The target is a STAS/SEC14 domain-containing protein from the Terrabacteria group.

Target sequence: MTTVQFKTDNSVELELLQKINQALPEELQQQYNDLSAKMRSQTITPEEHQDLLTLIDIVEQADGDRLQHLIQLSQLRNISLAELMKQLQIHPQLVYV

Starting antibody Fv, with its heavy chain (HC) and light chain (LC) each numbered sequentially: VH: QVQLVQSGAEVKKPGASVKVSCKASGYSLSKRAISWVRQAPGQGLEWMGVIEPDGSTKYAQKLQGRVTMTTDTSTSTAYMELRSLRSDDTAVYYCARLVPQVLNVWGQGTTVTVSS VL: DIQMTQSPSSLSASVGDRVTITCRASEDINFWLSWYQQKPGKAPKLLIYAADQLQTGVPSRFSGSGSGTDFTLTISSLQPEDFATYYCQQSFKSITFGQGTKLEIK

All structures here are computed, as is every verdict on whether a mutation helps or harms binding; nothing is measured.

What happens when the starting design, our baseline, takes LC Y49W and LC L54N? The framework tyrosine lies against target H49, Q50 and L53 and hydrogen-bonds to Q50, as does the backbone of LC L54. The variant ranks far lower. It yields no dependable model of the complex, but tryptophan is bulkier and lacks tyrosine's hydroxyl, so it may fit this helix poorly.

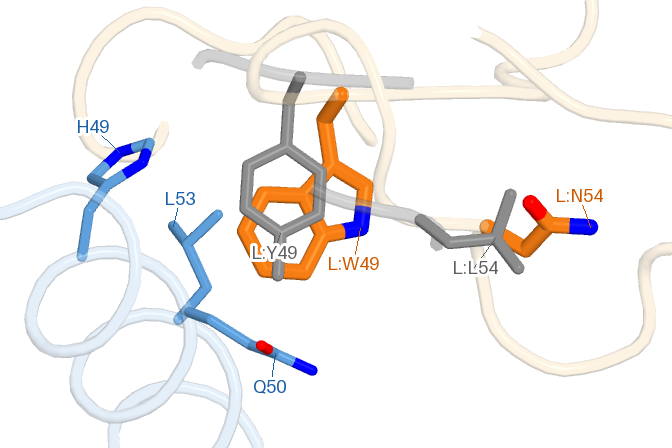
LC Y49W and LC L54N near target H49, Q50 and L53, with old side chains gray, new ones orange and target residues blue. Here and below, any dashes link polar atoms that lie close in one sampled model; the discussion ignores those that don't recur across predictions.

How does HC R97F fare together with LC A50L? The CDR-H3 arginine forms salt bridges with target D57 and E60, and the CDR-L2 alanine rests on target P46. This is a much poorer predicted binder. Its placement is uncertain, though phenylalanine cannot pair with acidic side chains, and leucine may crowd a spot that suits alanine.

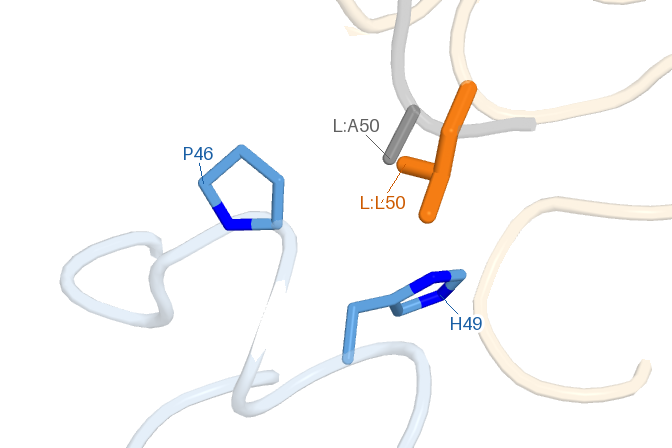
LC A50L beside target P46 and H49.

What about HC R97H with LC F31T? The arginine's partners are again target D57 and E60, while the CDR-L1 phenylalanine covers target T45 and P46. The pair ranks far below the baseline, and no clear binding mode emerges. Histidine is shorter than arginine and mostly neutral, and threonine offers little surface, so either contact could suffer.

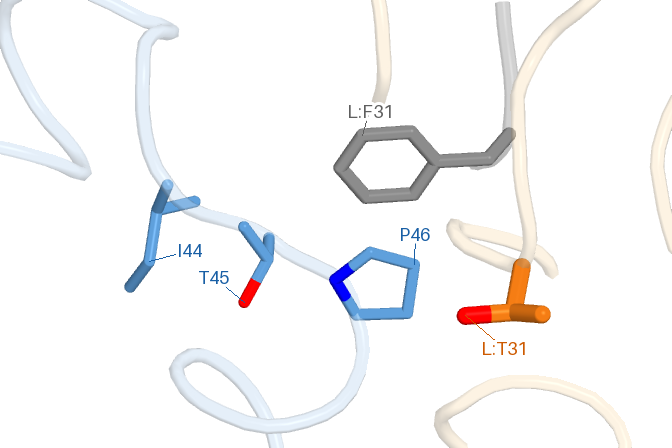
LC F31T with target I44, T45 and P46.

Where do LC F31L and LC L54G leave the design? The first replaces the ring on target T45 and P46, and the second alters a residue whose backbone bonds to target Q50. The result is a poorer predicted binder, with an unresolved pose. Leucine is hydrophobic but has no flat aromatic face, and glycine may loosen CDR-L2.

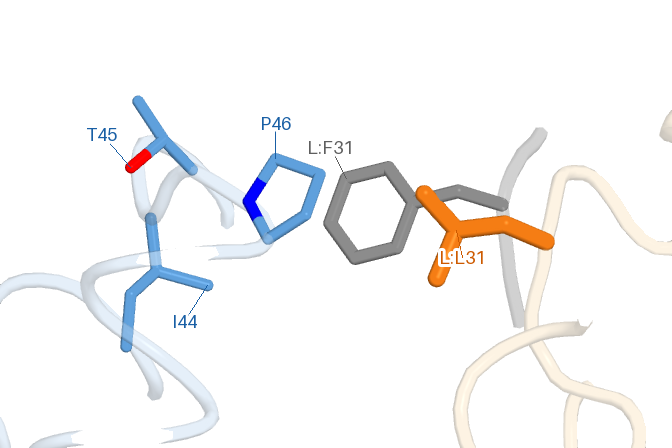
LC F31L with target I44, T45 and P46.

What if LC Y49W is paired with LC Q53F? The tyrosine contacts target H49, Q50 and L53, and the CDR-L2 glutamine touches target P46 and Q50. The variant ranks much lower. Its contacts cannot be read reliably, but extra aromatic bulk around target Q50 might displace the polar interactions there.

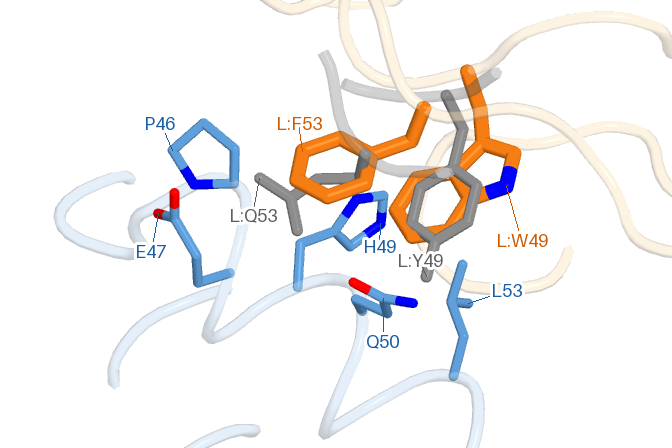
LC Y49W and LC Q53F alongside target P46, E47, H49, Q50 and L53.

How do HC R97L and LC F31L work together? They replace the arginine paired with target D57 and E60 and the ring over target T45 and P46. They give a far poorer predicted binder that has no convincing pose. The drop exceeds that of the earlier LC F31L variant, which fits a cost for losing the charge, although the partner mutations differ.

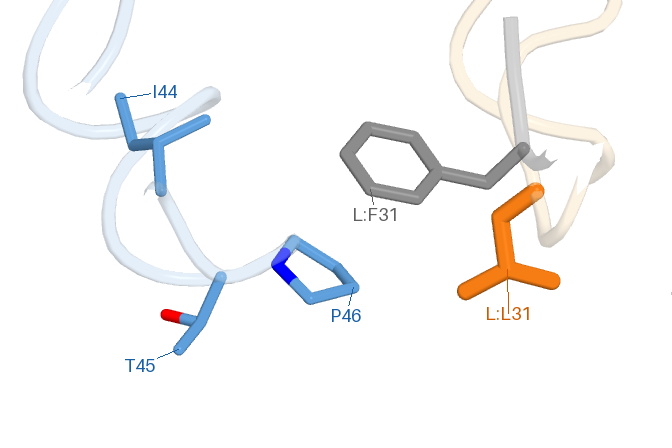
LC F31L near target I44, T45 and P46.

What comes of HC P53V with HC V99D? The CDR-H2 proline meets target Y96, and the CDR-H3 valine sits on target L53 and I56. This design falls far down the ranking. The model cannot place it with confidence; plausibly, aspartate is unwelcome on a hydrophobic patch so close to the target's own D57.

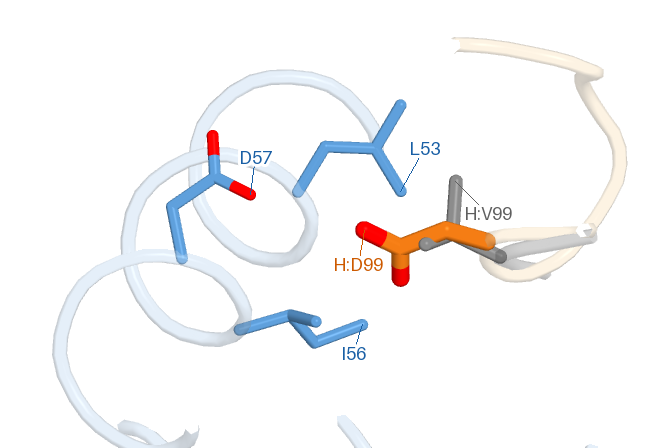
HC V99D near target L53, I56 and D57, with the variant overlaid on the earlier design's pose.

How does the baseline respond to HC P53A and LC Y49W? The proline leans on target Y96, and the tyrosine lies along target H49, Q50 and L53. The outcome is a much poorer predicted binder whose orientation is unclear. LC Y49W has now fared badly with different partners, which casts suspicion on the tryptophan without isolating it.

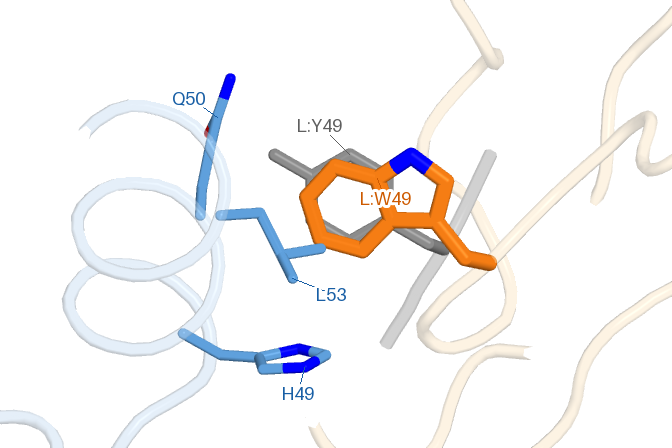
LC Y49W beside target H49, Q50 and L53.

What follows from HC D54E and HC V99H? The CDR-H2 aspartate has a backbone hydrogen bond to target Y96, and the valine contacts target L53 and I56. The variant ranks lower, with no trustworthy structure. Glutamate keeps the charge but adds length, while histidine puts a polar ring where an aliphatic side chain probably fits better.

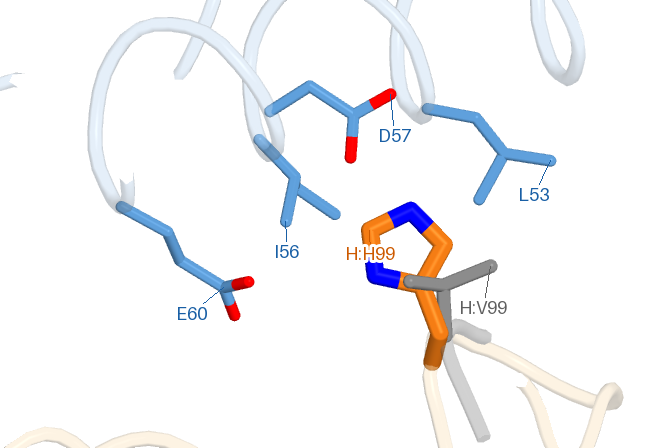
HC V99H with target L53, I56, D57 and E60.

What is the effect of HC R97L plus HC Q101W? Both are in CDR-H3, where the arginine pairs with target D57 and E60 and the glutamine lies on target M39. The design ranks far lower and does not settle into a defined complex. Loss of the positive charge is again a likely cause, and tryptophan may also be too large.

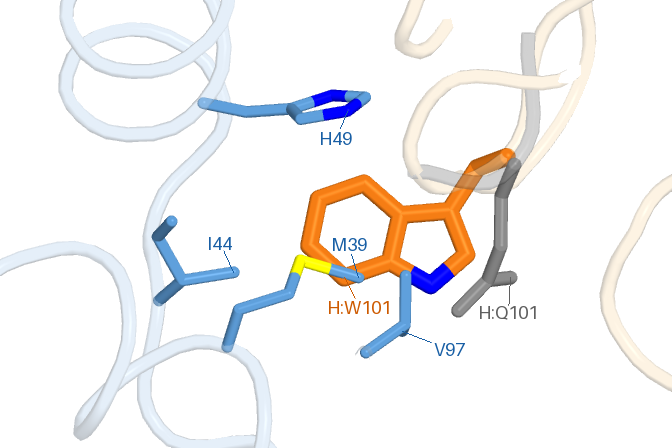
HC Q101W near target M39, I44, H49 and V97, with the variant overlaid on the earlier design's pose.

What do HC Y27R and HC R32S do in CDR-H1? The tyrosine touches target E60. The arginine contacts target I56, forms a salt bridge with E60 and hydrogen-bonds to the target's Y32. This is a better predicted binder, and both mutations enter the baseline.

In a shifted pose, HC R27 lies along target D57, E60 and Q61 and forms a salt bridge with D57. HC S32 hydrogen-bonds to target E60, and HC S30 gains a hydrogen bond to target D63, while HC V102 leaves target L53. Moving the positive charge may let the loop match this acidic helix more closely, though neither mutation is tested alone.

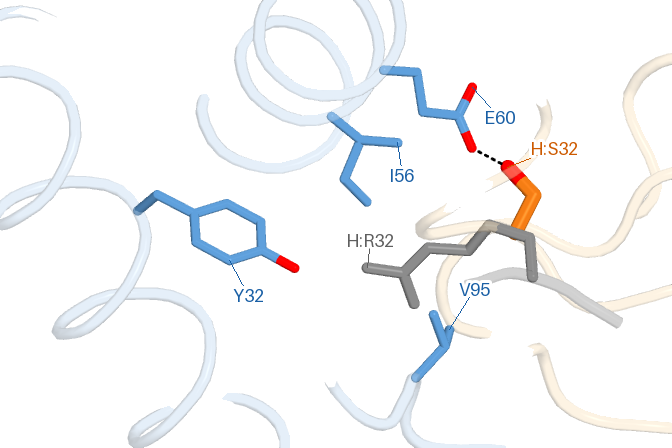
HC R32S among target Y32, I56, E60 and V95.

How does this baseline take HC S30T with HC K31P? The serine hydrogen-bonds to target D63. The lysine forms a salt bridge with that same aspartate, contacts target Y32, V59 and E60, and has a backbone hydrogen bond to E60. The variant ranks far lower.

The pose moves, leaving HC T30 against target E60 and HC P31 only grazing it. HC R27 loses its salt bridge to target D57. In this setting, the loop seems to give up its polar contacts and get little in return.

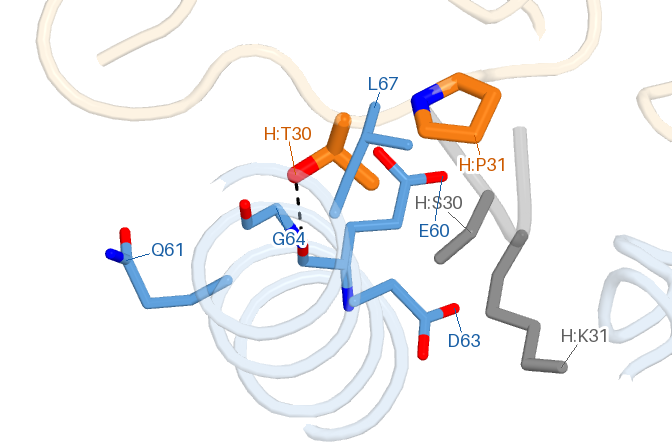
HC K31P and HC S30T near target E60, Q61, D63, G64 and L67, with the old binder overlaid on the new pose.

What happens with HC L29V, HC S30D, HC P53V and LC Q53G all at once? The serine bonds to target D63, the leucine brushes target E60, the glutamine brushes target Q50, and the proline has no consistent contact. The combination is a far poorer predicted binder, without a credible pose. An aspartate facing target D63 could be repelled, but the mutations cannot be disentangled.

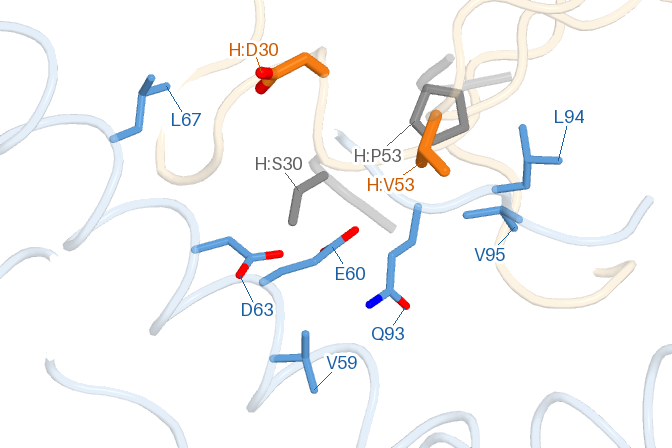
HC S30D and HC P53V near target V59, E60, D63, L67, Q93, L94 and V95, with the variant overlaid on the earlier design's pose.

Where does HC S30T rank when joined by HC Q101I? The serine's partner is target D63, and the glutamine's is target M39. The pair ranks much lower, and its binding geometry is uncertain. Threonine keeps the hydroxyl, whereas branched isoleucine might disturb CDR-H3, but there are no contacts to confirm this.

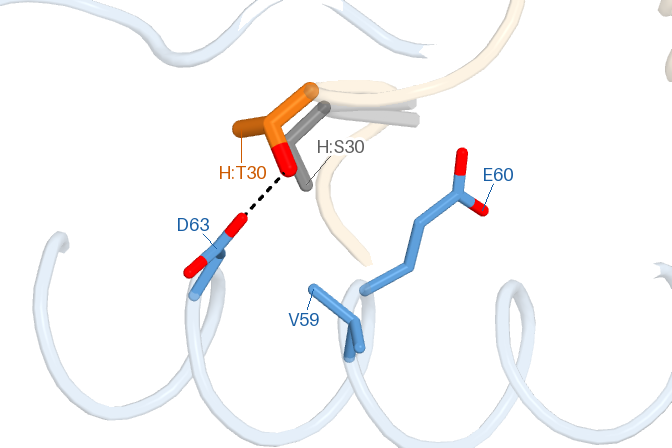
HC S30T beside target V59, E60 and D63.

And how does HC S30T do with HC P100A? The serine bonds to target D63, while the CDR-H3 proline contacts target M39, L52 and I56 and has a backbone hydrogen bond to H49. This design ranks higher and becomes the baseline.

HC T30 keeps the bond to target D63 and adds a backbone bond to E60. HC A100 retains the bond to target H49 and now rests on L53, and HC R27 gains a salt bridge to target E60. Alanine may let CDR-H3 relax into a better fit. Since HC S30T also appears in lower-ranked variants, its companions evidently matter.

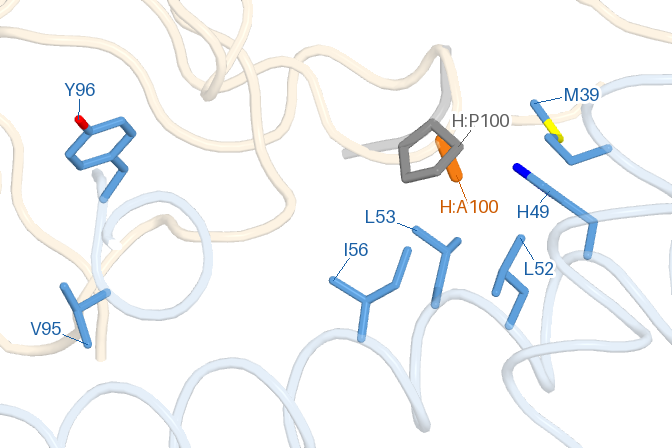
HC P100A amid target M39, H49, L52, L53, I56, V95 and Y96.

What results from HC R27Y, HC K31P, HC V99I and HC V102L? The arginine forms salt bridges with target D57 and E60, and the lysine pairs with target D63 while contacting Y32, V59 and E60. HC V99 sits on target L53 and I56, and HC V102 just reaches target H49. The variant is a better predicted binder, so the baseline takes all these mutations.

The pose shifts, bringing CDR-H1 against the target's C-terminal tail. HC P31 nestles against target P92 and V95 and makes a backbone-to-backbone hydrogen bond with Y96. The restored HC Y27 now meets target L67 and L81, HC I99 spans target I56 and Y96, and HC L102 covers target L53. HC S32 loses its bonds to target E60. Hydrophobic packing appears to repay the lost salt bridges, which could explain why HC K31P is tolerated here, unlike in its earlier round. No single mutation can claim the gain.

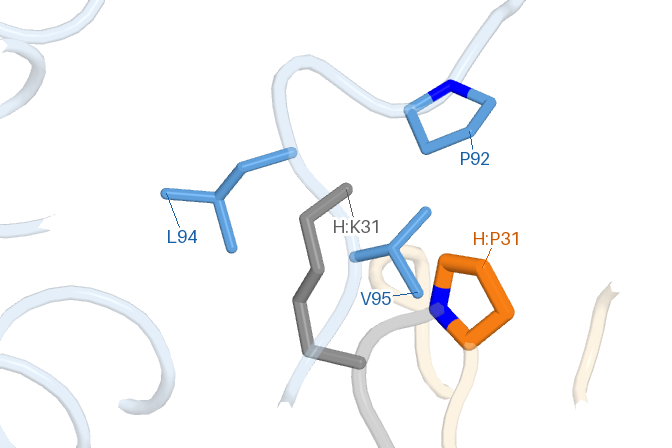
HC K31P near target P92, L94 and V95, with the old binder overlaid on the new pose.

What do HC T30D and HC R97Y make of this baseline? The threonine hydrogen-bonds to target D63 and fits against V59, L94, V95 and Y96, while the arginine forms a salt bridge with target E60. The variant ranks far lower, and no reliable pose is found. Probably it suffers from placing a negative charge near one acidic residue while removing a positive charge from another.

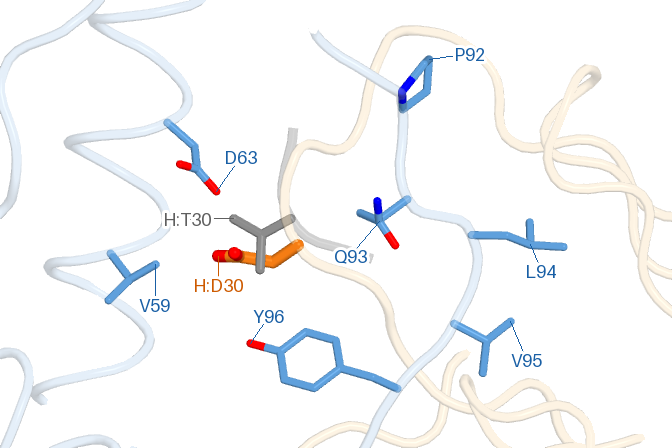
HC T30D among target V59, D63, P92, Q93, L94, V95 and Y96.

The best design overall is therefore the baseline from the round that adds HC R27Y, HC K31P, HC V99I and HC V102L. It is a far better predicted binder than the start, with a confidently modelled interface. Its net mutations, all in the HC, are S30T, K31P, R32S, V99I, P100A and V102L.

Its sequence is: VH: QVQLVQSGAEVKKPGASVKVSCKASGYSLTPSAISWVRQAPGQGLEWMGVIEPDGSTKYAQKLQGRVTMTTDTSTSTAYMELRSLRSDDTAVYYCARLIAQLLNVWGQGTTVTVSS VL: DIQMTQSPSSLSASVGDRVTITCRASEDINFWLSWYQQKPGKAPKLLIYAADQLQTGVPSRFSGSGSGTDFTLTISSLQPEDFATYYCQQSFKSITFGQGTKLEIK

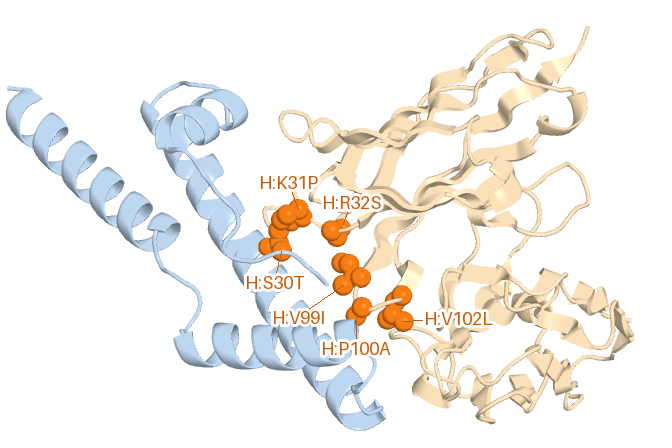
The whole final complex, with the target pale blue, the binder pale orange and side chains that differ from the start as orange spheres.

So what does this target want from a binder? At its acidic helix, the predictions favor arginine at HC 97 to pair with target E60, and a small hydroxyl side chain at HC 30 for target D63. Every variant that replaces that arginine, or puts aspartate at HC 30, ranks far lower.

On the hydrophobic surfaces, they favor aliphatic HC I99 and HC L102 over target I56 and L53, and HC Y27 against target L67 and L81. Compact HC P31, HC S32 and HC A100 suit the target's tail, with the proline and alanine bonding backbone to backbone with Y96 and V97. The proline is favored only in this combination.

Around target M39 to L53, the predictions favor keeping HC Q101 and the aromatics LC F31, LC W32 and LC Y49, although LC W32 is never varied. They argue against tryptophan at LC 49, smaller side chains at LC 31, and charged or polar ones at HC 99. Because every round combines mutations, these preferences are firmest where the same pattern recurs with different partners.